Side-chain changes in a nanobody against a sigma-70 region 4 protein

The target was an RNA polymerase sigma-70 region 4 domain-containing protein from Methylophaga sp.

Target sequence: MTKIPSFIELKSILSTLTEKEARVIIARFGLKDRKAQTLELVGKSFGVTRERISQIEAKALPKLWTKALHLKAKPEDYLD

Starting nanobody, numbered sequentially rather than by an antibody scheme: EVQLVESGGGLVQAGGSLRLSCVASGINYVQLMMAWYRQPPGNERDWVATILLSYPRYADSVKGRFTVSRDNAKNTLYLQMNSLEPEDTATYYCWDFDNRIWGQGTLVTVSS

Structure prediction before any mutation:
Amino acid sequence: MTKIPSFIELKSILSTLTEKEARVIIARFGLKDRKAQTLELVGKSFGVTRERISQIEAKALPKLWTKALHLKAKPEDYLD
Amino acid sequence: EVQLVESGGGLVQAGGSLRLSCVASGINYVQLMMAWYRQPPGNERDWVATILLSYPRYADSVKGRFTVSRDNAKNTLYLQMNSLEPEDTATYYCWDFDNRIWGQGTLVTVSS
């Protein structure tokens, strides 16, 4: 089984988020267990409305895009 | 070892549709960010679309015609290509930003 250095990269991208934001994103998209959950279900787990989860997700998304773009060399730099 | 394998390419007439797949193996988690690129014959590799979580972004040349999606249970990234034009002819590659690897590519040829 091949070890994957991508765990460090994934953690780095998520590090732009607050702990709450990261937990919401992980649960919403099933990043650890491949089981995405609905906004409503995640809201129940966090004790907030589905709208609040959507707002948290919407605030997290620009941070993720910004960090992801800044971390990466252009994909063409990795051509074989 | 993480590997990406594209499939679904072929010959199609202008105006037609194809759906490409990129299957990831050797991982036990969902990639945060992946992309599609394409390389027209004799040209450089161009960006087509990126998906972060479930949120896509597209190159202007493909907006409204191509849709990227993914099935996280299958570790598969899709590119639905509609209203294909001859200028869409290229080898299409998926890119895994998390692992920094390319797939082998799948050829799409659009004839007039």

Every structure and every effect on binding described here was computed, not measured.

The first design changed the starting nanobody by L52→Q, S54→Y and R100→Y, and it ranked worse. In the parent, meaning the best design so far, L52 of the CDR2 loop lay against target L61, L64 and W65, while R100 of CDR3 formed a salt bridge with target E9 and a hydrogen bond to target Y78. The variant could not be placed reliably. A polar amide probably suited that hydrophobic patch poorly, though either tyrosine may have contributed.

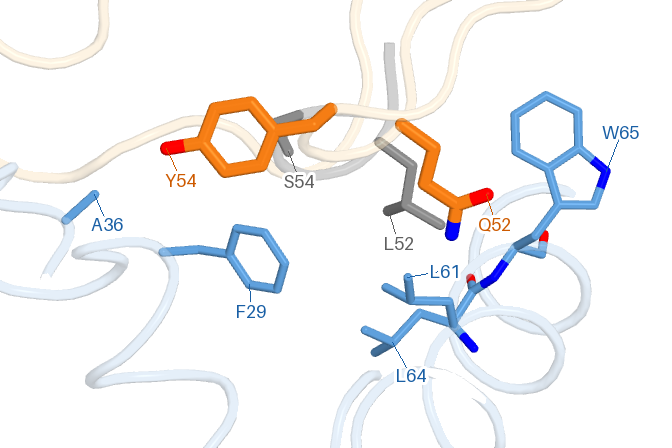
L52→Q and S54→Y near target F29, L61, L64 and W65, with old side chains gray, new ones orange and target residues blue. In every panel, a dashed line is a polar contact in that particular model; the text follows the consensus of the predictions, so the two can differ.

With N28→T and Y55→L, the second design ranked about level with the parent and was not kept. Binder Y55 had touched target F29 and L61 and hydrogen-bonded to target E57. Leucine instead met target L61 and W65, apparently an even trade. Binder position 28, in CDR1, only grazed the target with either side chain.

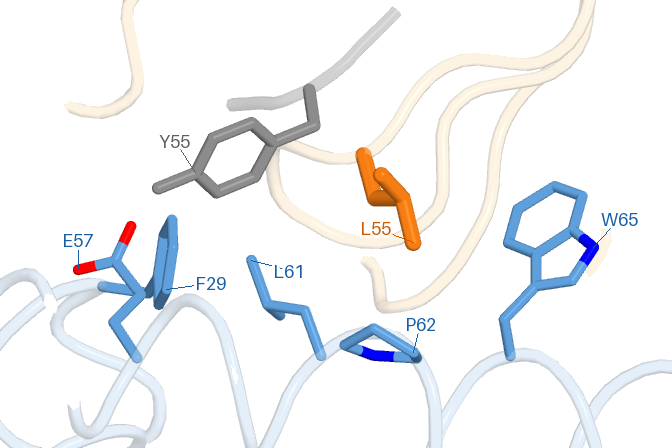
Y55→L beside target F29, E57, L61, P62 and W65.

The third design paired M34→Q with Y55→L and was a better predicted binder, becoming the parent. Binder L55 rested on L61, P62 and W65 of a target helix, a nonpolar surface suited to leucine, although binder I27 lost its backbone hydrogen bond to target R34. Binder position 34 made no lasting contact before or after, so any contribution from glutamine was presumably indirect.

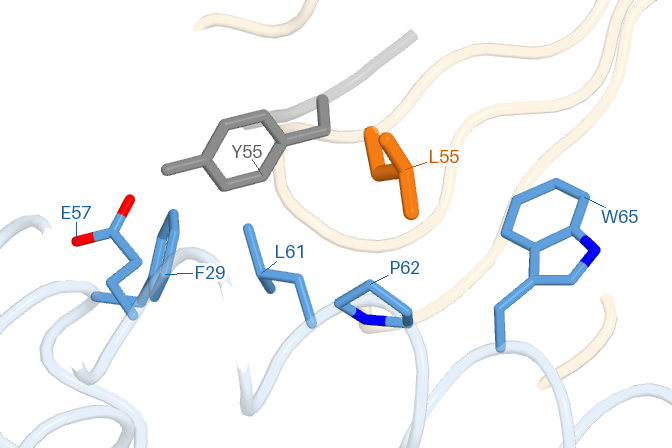
Y55→L with target F29, E57, L61, P62 and W65 around it.

L32→V, T50→D and D98→N together gave a predicted loss. Binder L32 had leaned on target L10 and L31, whereas the shorter valine only brushed target L10 and I13. Binder D50 still touched target W65, but a carboxylate may be costly to strip of water there. N98 gained contact with target S6, while binder F97 lost target P75 and binder R57 came near the like-charged target K72.

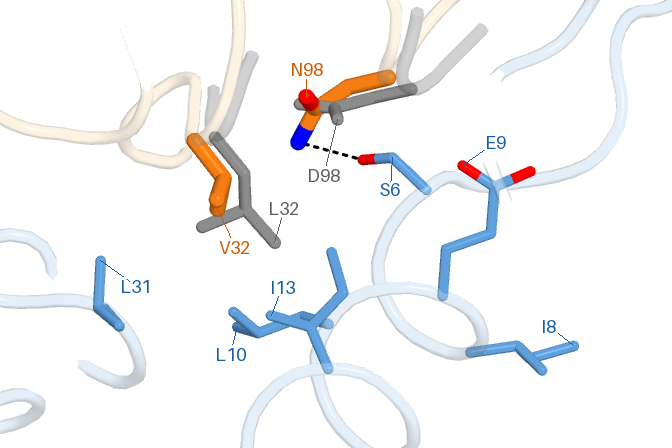
L32→V and D98→N near target S6, L10, I13 and L31.

The fifth design, L52→H with F97→H, ranked far lower. In the parent, L52 contacted target L64 and W65, and F97 lay against target P75. No dependable complex emerged for the variant. Histidine is more polar than either residue it replaced, so two hydrophobic contacts may have suffered at once.

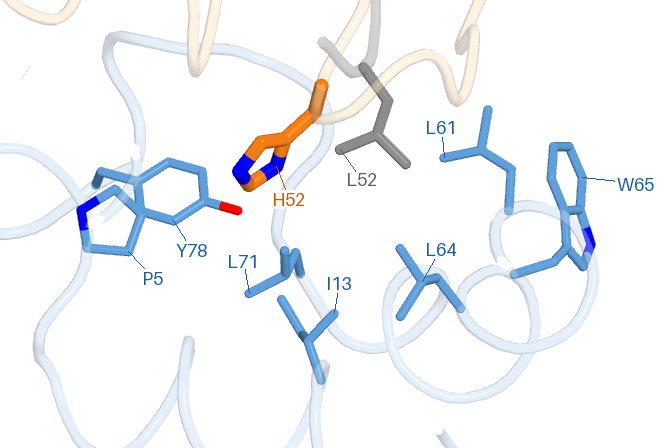
L52→H beside target L61, L64 and W65.

A design carrying L53→Y and R100→S underperformed in silico. Binder L53 had sat against target F29 and L61, and R100 against target A73 and Y78, with a hydrogen bond to the latter. The new arrangement was uncertain, but tyrosine could have crowded the first site, and serine may have been too small to cover the second.

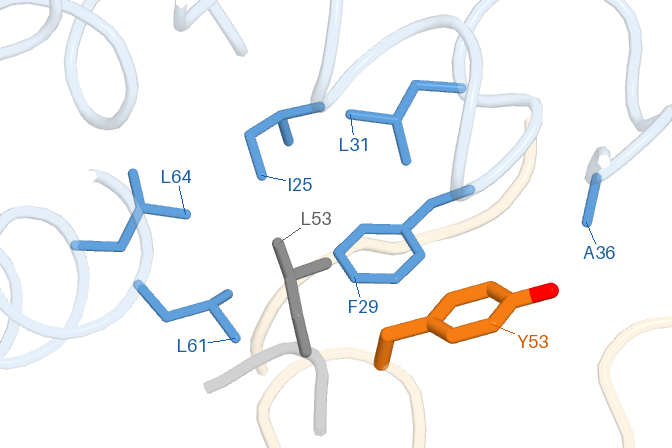
L53→Y among target I25, F29, L31 and L61.

L52→K and D98→R made the seventh design a far poorer predicted binder, with no trustworthy placement. Binder D98 had scarcely reached target S6, whereas L52 had been seated on target L64 and W65. Forcing a charge onto that patch was a plausible cause. Glutamine, histidine and lysine at position 52 had each appeared in a losing design, though never alone.

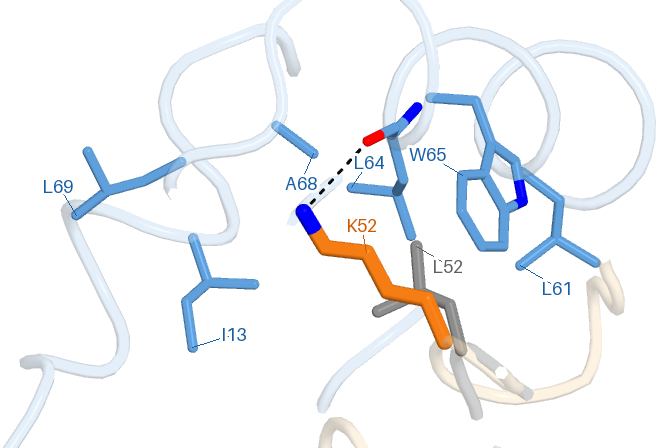
L52→K near target L61, L64, W65 and A68.

The eighth design introduced Y29→A and L32→S and ranked lower. Binder position 29 stayed at the edge of target R34, so little changed there. Serine at 32, however, kept neither of leucine's contacts with target L10 and L31, suggesting that this site preferred a larger, nonpolar side chain.

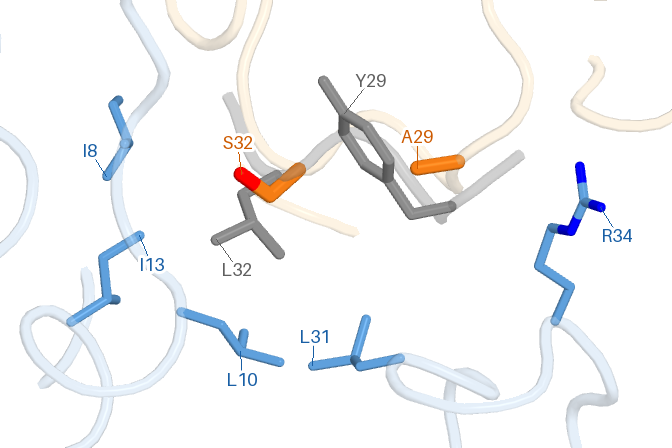
Y29→A and L32→S near target L10, I13, L31 and R34.

Two CDR3 changes, F97→M and R100→F, brought a predicted loss. They removed the ring that had met target P75 and the arginine that had contacted target A73 and Y78. Flexible methionine may have matched the proline less well, or a rigid ring may have fitted badly at 100, but the modelled complex was too uncertain to tell.

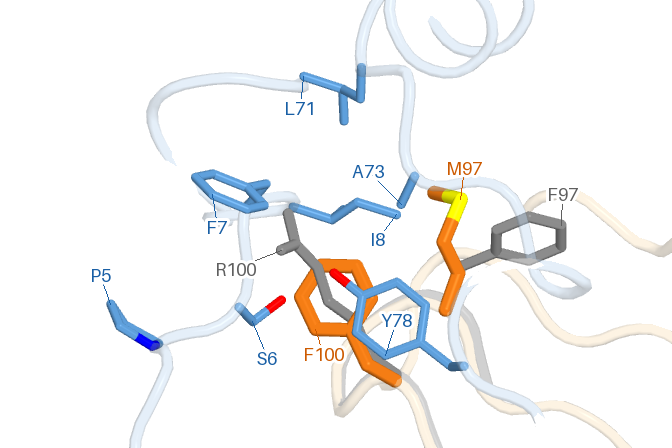
F97→M and R100→F, overlaid on the parent's pose, near target P5, S6, A73 and Y78.

The tenth design, R57→K with R100→K, ranked about the same, and the parent stayed. Both lysines preserved the positive charge and the packing, K57 on target W65 and K100 on target A73 and Y78. The hydrogen bond to Y78 disappeared, so it seemed dispensable. Elsewhere, binder Y29 picked up target I4 and P5, while binder V30 lost target R34.

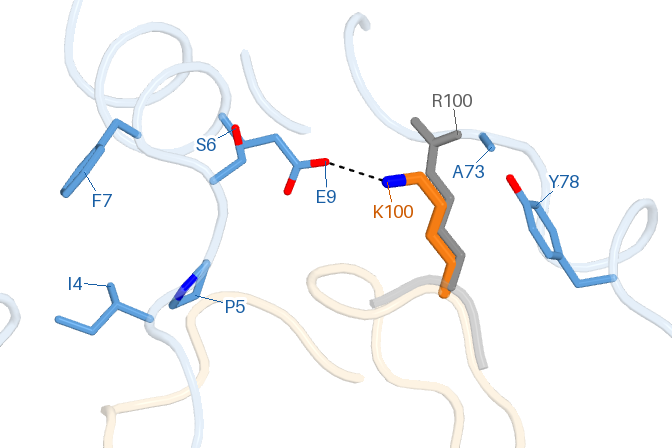
R100→K beside target I4, P5, E9, A73 and Y78.

Combining S54→T with D98→N gave a poorer predicted binder. Threonine kept serine's contact with target F29, and N98 only skimmed target F7, I8 and L10. Binder W102, in the framework, lost a hydrogen bond to the backbone of target P75. That may have mattered, as the contacts at the changed positions explained little.

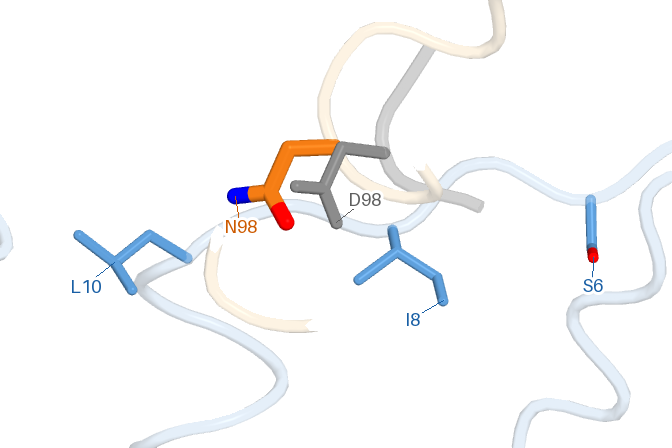
D98→N near target S6, I8 and L10.

The twelfth design carried N28→Q, S54→L and R57→F and ranked far worse. In the parent, the small S54 adjoined target F29, R57 lay along target W65, and N28 hardly met target R34. The variant had no reliable structure from which to assign a cause, but adding hydrophobic bulk beside aromatic target residues was evidently no guarantee of a gain.

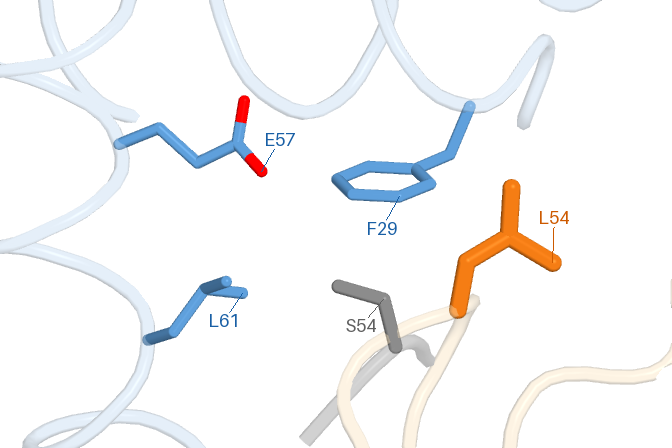
S54→L beside target F29, E57 and L61.

V30→T with T50→L produced a large predicted loss and left the binding geometry unresolved. Binder V30 had nestled against target L31 and R34, and T50 against target W65. Threonine resembles valine in shape but replaces a methyl with a hydroxyl, which may have lacked a partner. Leucine at 50 may also have needed more room than the tryptophan allowed.

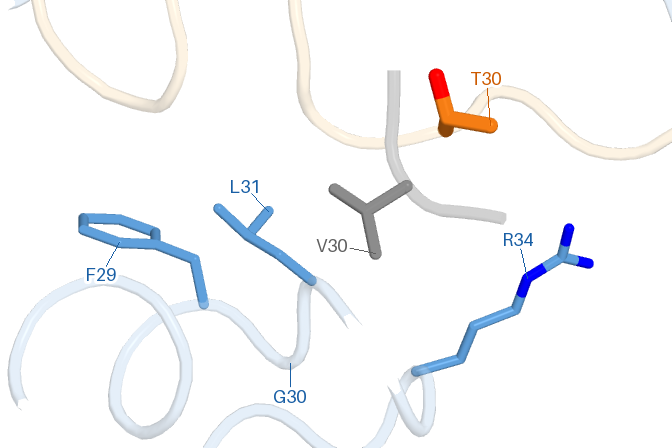
V30→T next to target F29, G30, L31 and R34.

The fourteenth design, with Y29→D, L32→I and R100→V, outperformed the parent in silico and replaced it. Where tyrosine had only grazed target R34, binder D29 formed a salt bridge with it and a hydrogen bond to target S6. V100 still covered target A73 and Y78 without arginine's hydrogen bond, while I32 made only faint contact with target L10. Binder M33 also gained target L69, and binder S54 a hydrogen bond to target E57. The new polar contacts offered a likely explanation, although no change was tested separately.

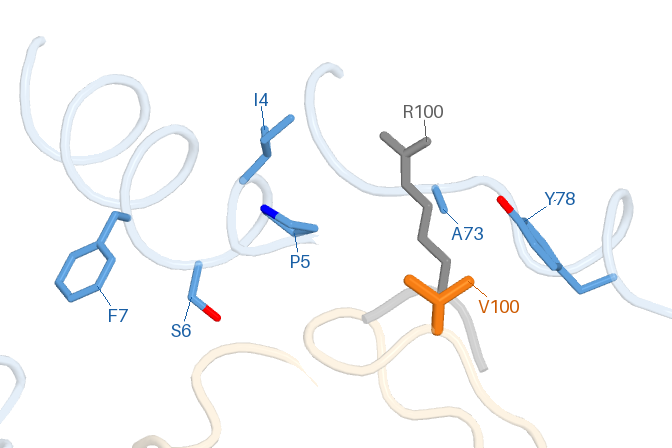
R100→V near target I4, P5, A73 and Y78.

On this parent, N28→T, S54→T and N99→D ranked far lower. Binder N28 had made a backbone hydrogen bond to target R34, and S54 had contacted target F29 and E57, while N99 had no persistent partner. The variant could not be positioned with confidence, so which contacts survived was unknown.

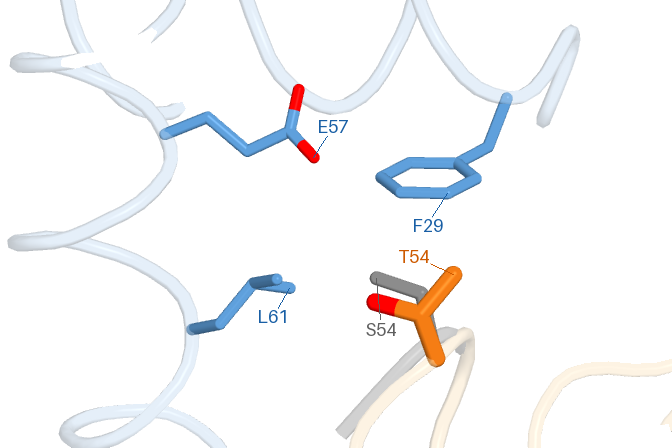
S54→T beside target F29, E57 and L61.

The sixteenth design used just S54→T and N99→D and was also a far poorer predicted binder, again without a credible pose. N28→T was therefore not needed for the loss. Either the extra methyl near target F29 and E57 or a new negative charge beside binder D98 could have been responsible, and the contacts did not settle it.

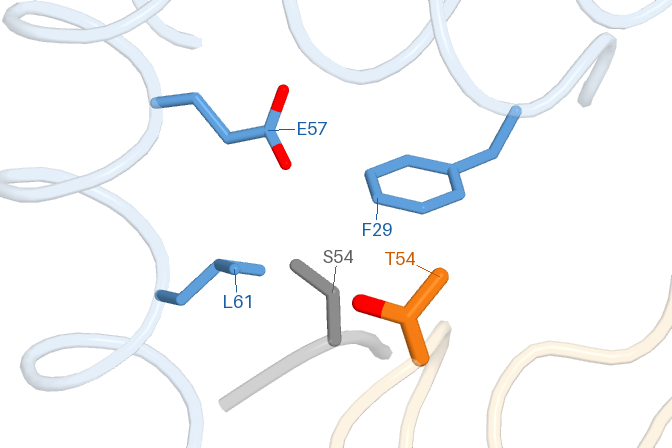
S54→T with target F29, E57 and L61 nearby.

D29→E, L53→R and L55→I led to a large predicted loss. Although no firm structure resulted, arginine placed a charge where leucine had met the hydrophobic target F29 and L61, a likely mismatch. The longer glutamate might also have disturbed the bonds to target S6 and R34, and isoleucine's different branching the fit on target L61, P62 and W65.

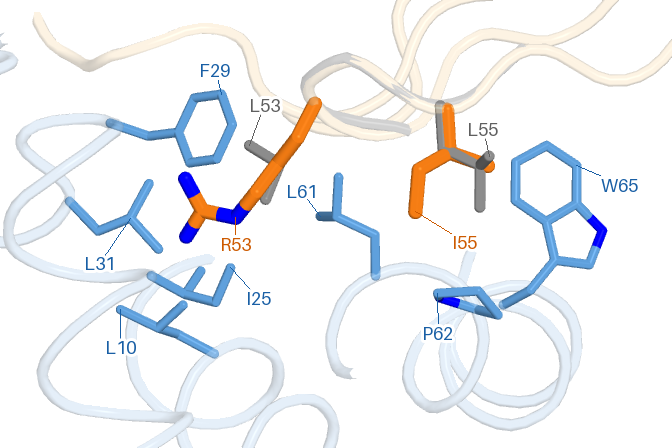
L53→R and L55→I, overlaid on the parent's pose, near target F29, L61, P62 and W65.

The eighteenth design joined S54→T to P56→V, ranked higher and was kept. Binder T54 retained serine's packing on target F29 and its hydrogen bond to target E57, and position 56 had no stable contact either way, so the contacts did not explain the gain. Replacing proline may have let CDR2 relax. Threonine was tolerated at least in this setting, which cast suspicion on D98→N and N99→D in the earlier losses.

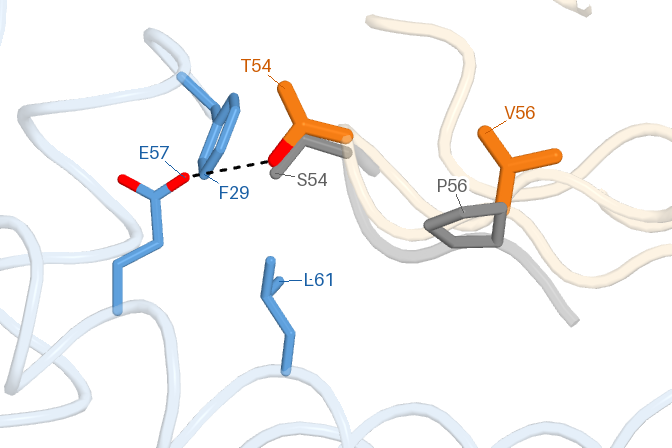
S54→T and P56→V near target F29, E57 and L61.

That design was the best overall, a far better predicted binder than the start, with a confidently modelled interface. It carried Y29→D, L32→I, M34→Q, S54→T, Y55→L, P56→V and R100→V.

Final sequence: EVQLVESGGGLVQAGGSLRLSCVASGINDVQIMQAWYRQPPGNERDWVATILLTLVRYADSVKGRFTVSRDNAKNTLYLQMNSLEPEDTATYYCWDFDNVIWGQGTLVTVSS

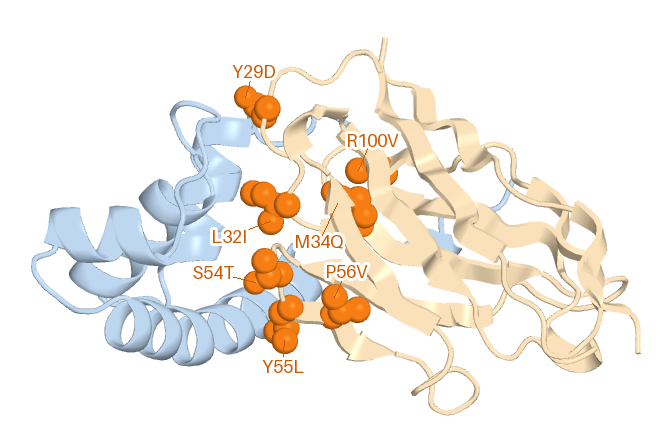
The whole final complex, with the target pale blue, the binder pale orange and side chains that differ from the start as orange spheres.

The predictions favored a binder that covered target F29 and the helix bearing L61, P62, L64 and W65 with leucines at 52, 53 and 55. Around these they favored small hydroxyl side chains at binder 50 and 54, the latter reaching target E57, and arginine or lysine at 57. In CDR1, the preferred combination was valine at 30 and isoleucine at 32 against target L31, M33 against target A68 and L69, and aspartate at 29, which in the final model kept its hydrogen bond to target S6 but not its salt bridge.

On the target stretch from K72 to L79, the favored design retained the aromatic binder residues Y37, W95, F97 and W102, paired D98 with target K72, and needed only valine at 100. The predictions disfavored designs with polar or charged residues at binder 52, tyrosine or arginine at 53, smaller side chains at 32, serine or aromatic rings at 100, or replacements at 97 to 99. Because every design combined changes, these preferences were inferences, best supported where several designs agreed, as they did for keeping L52.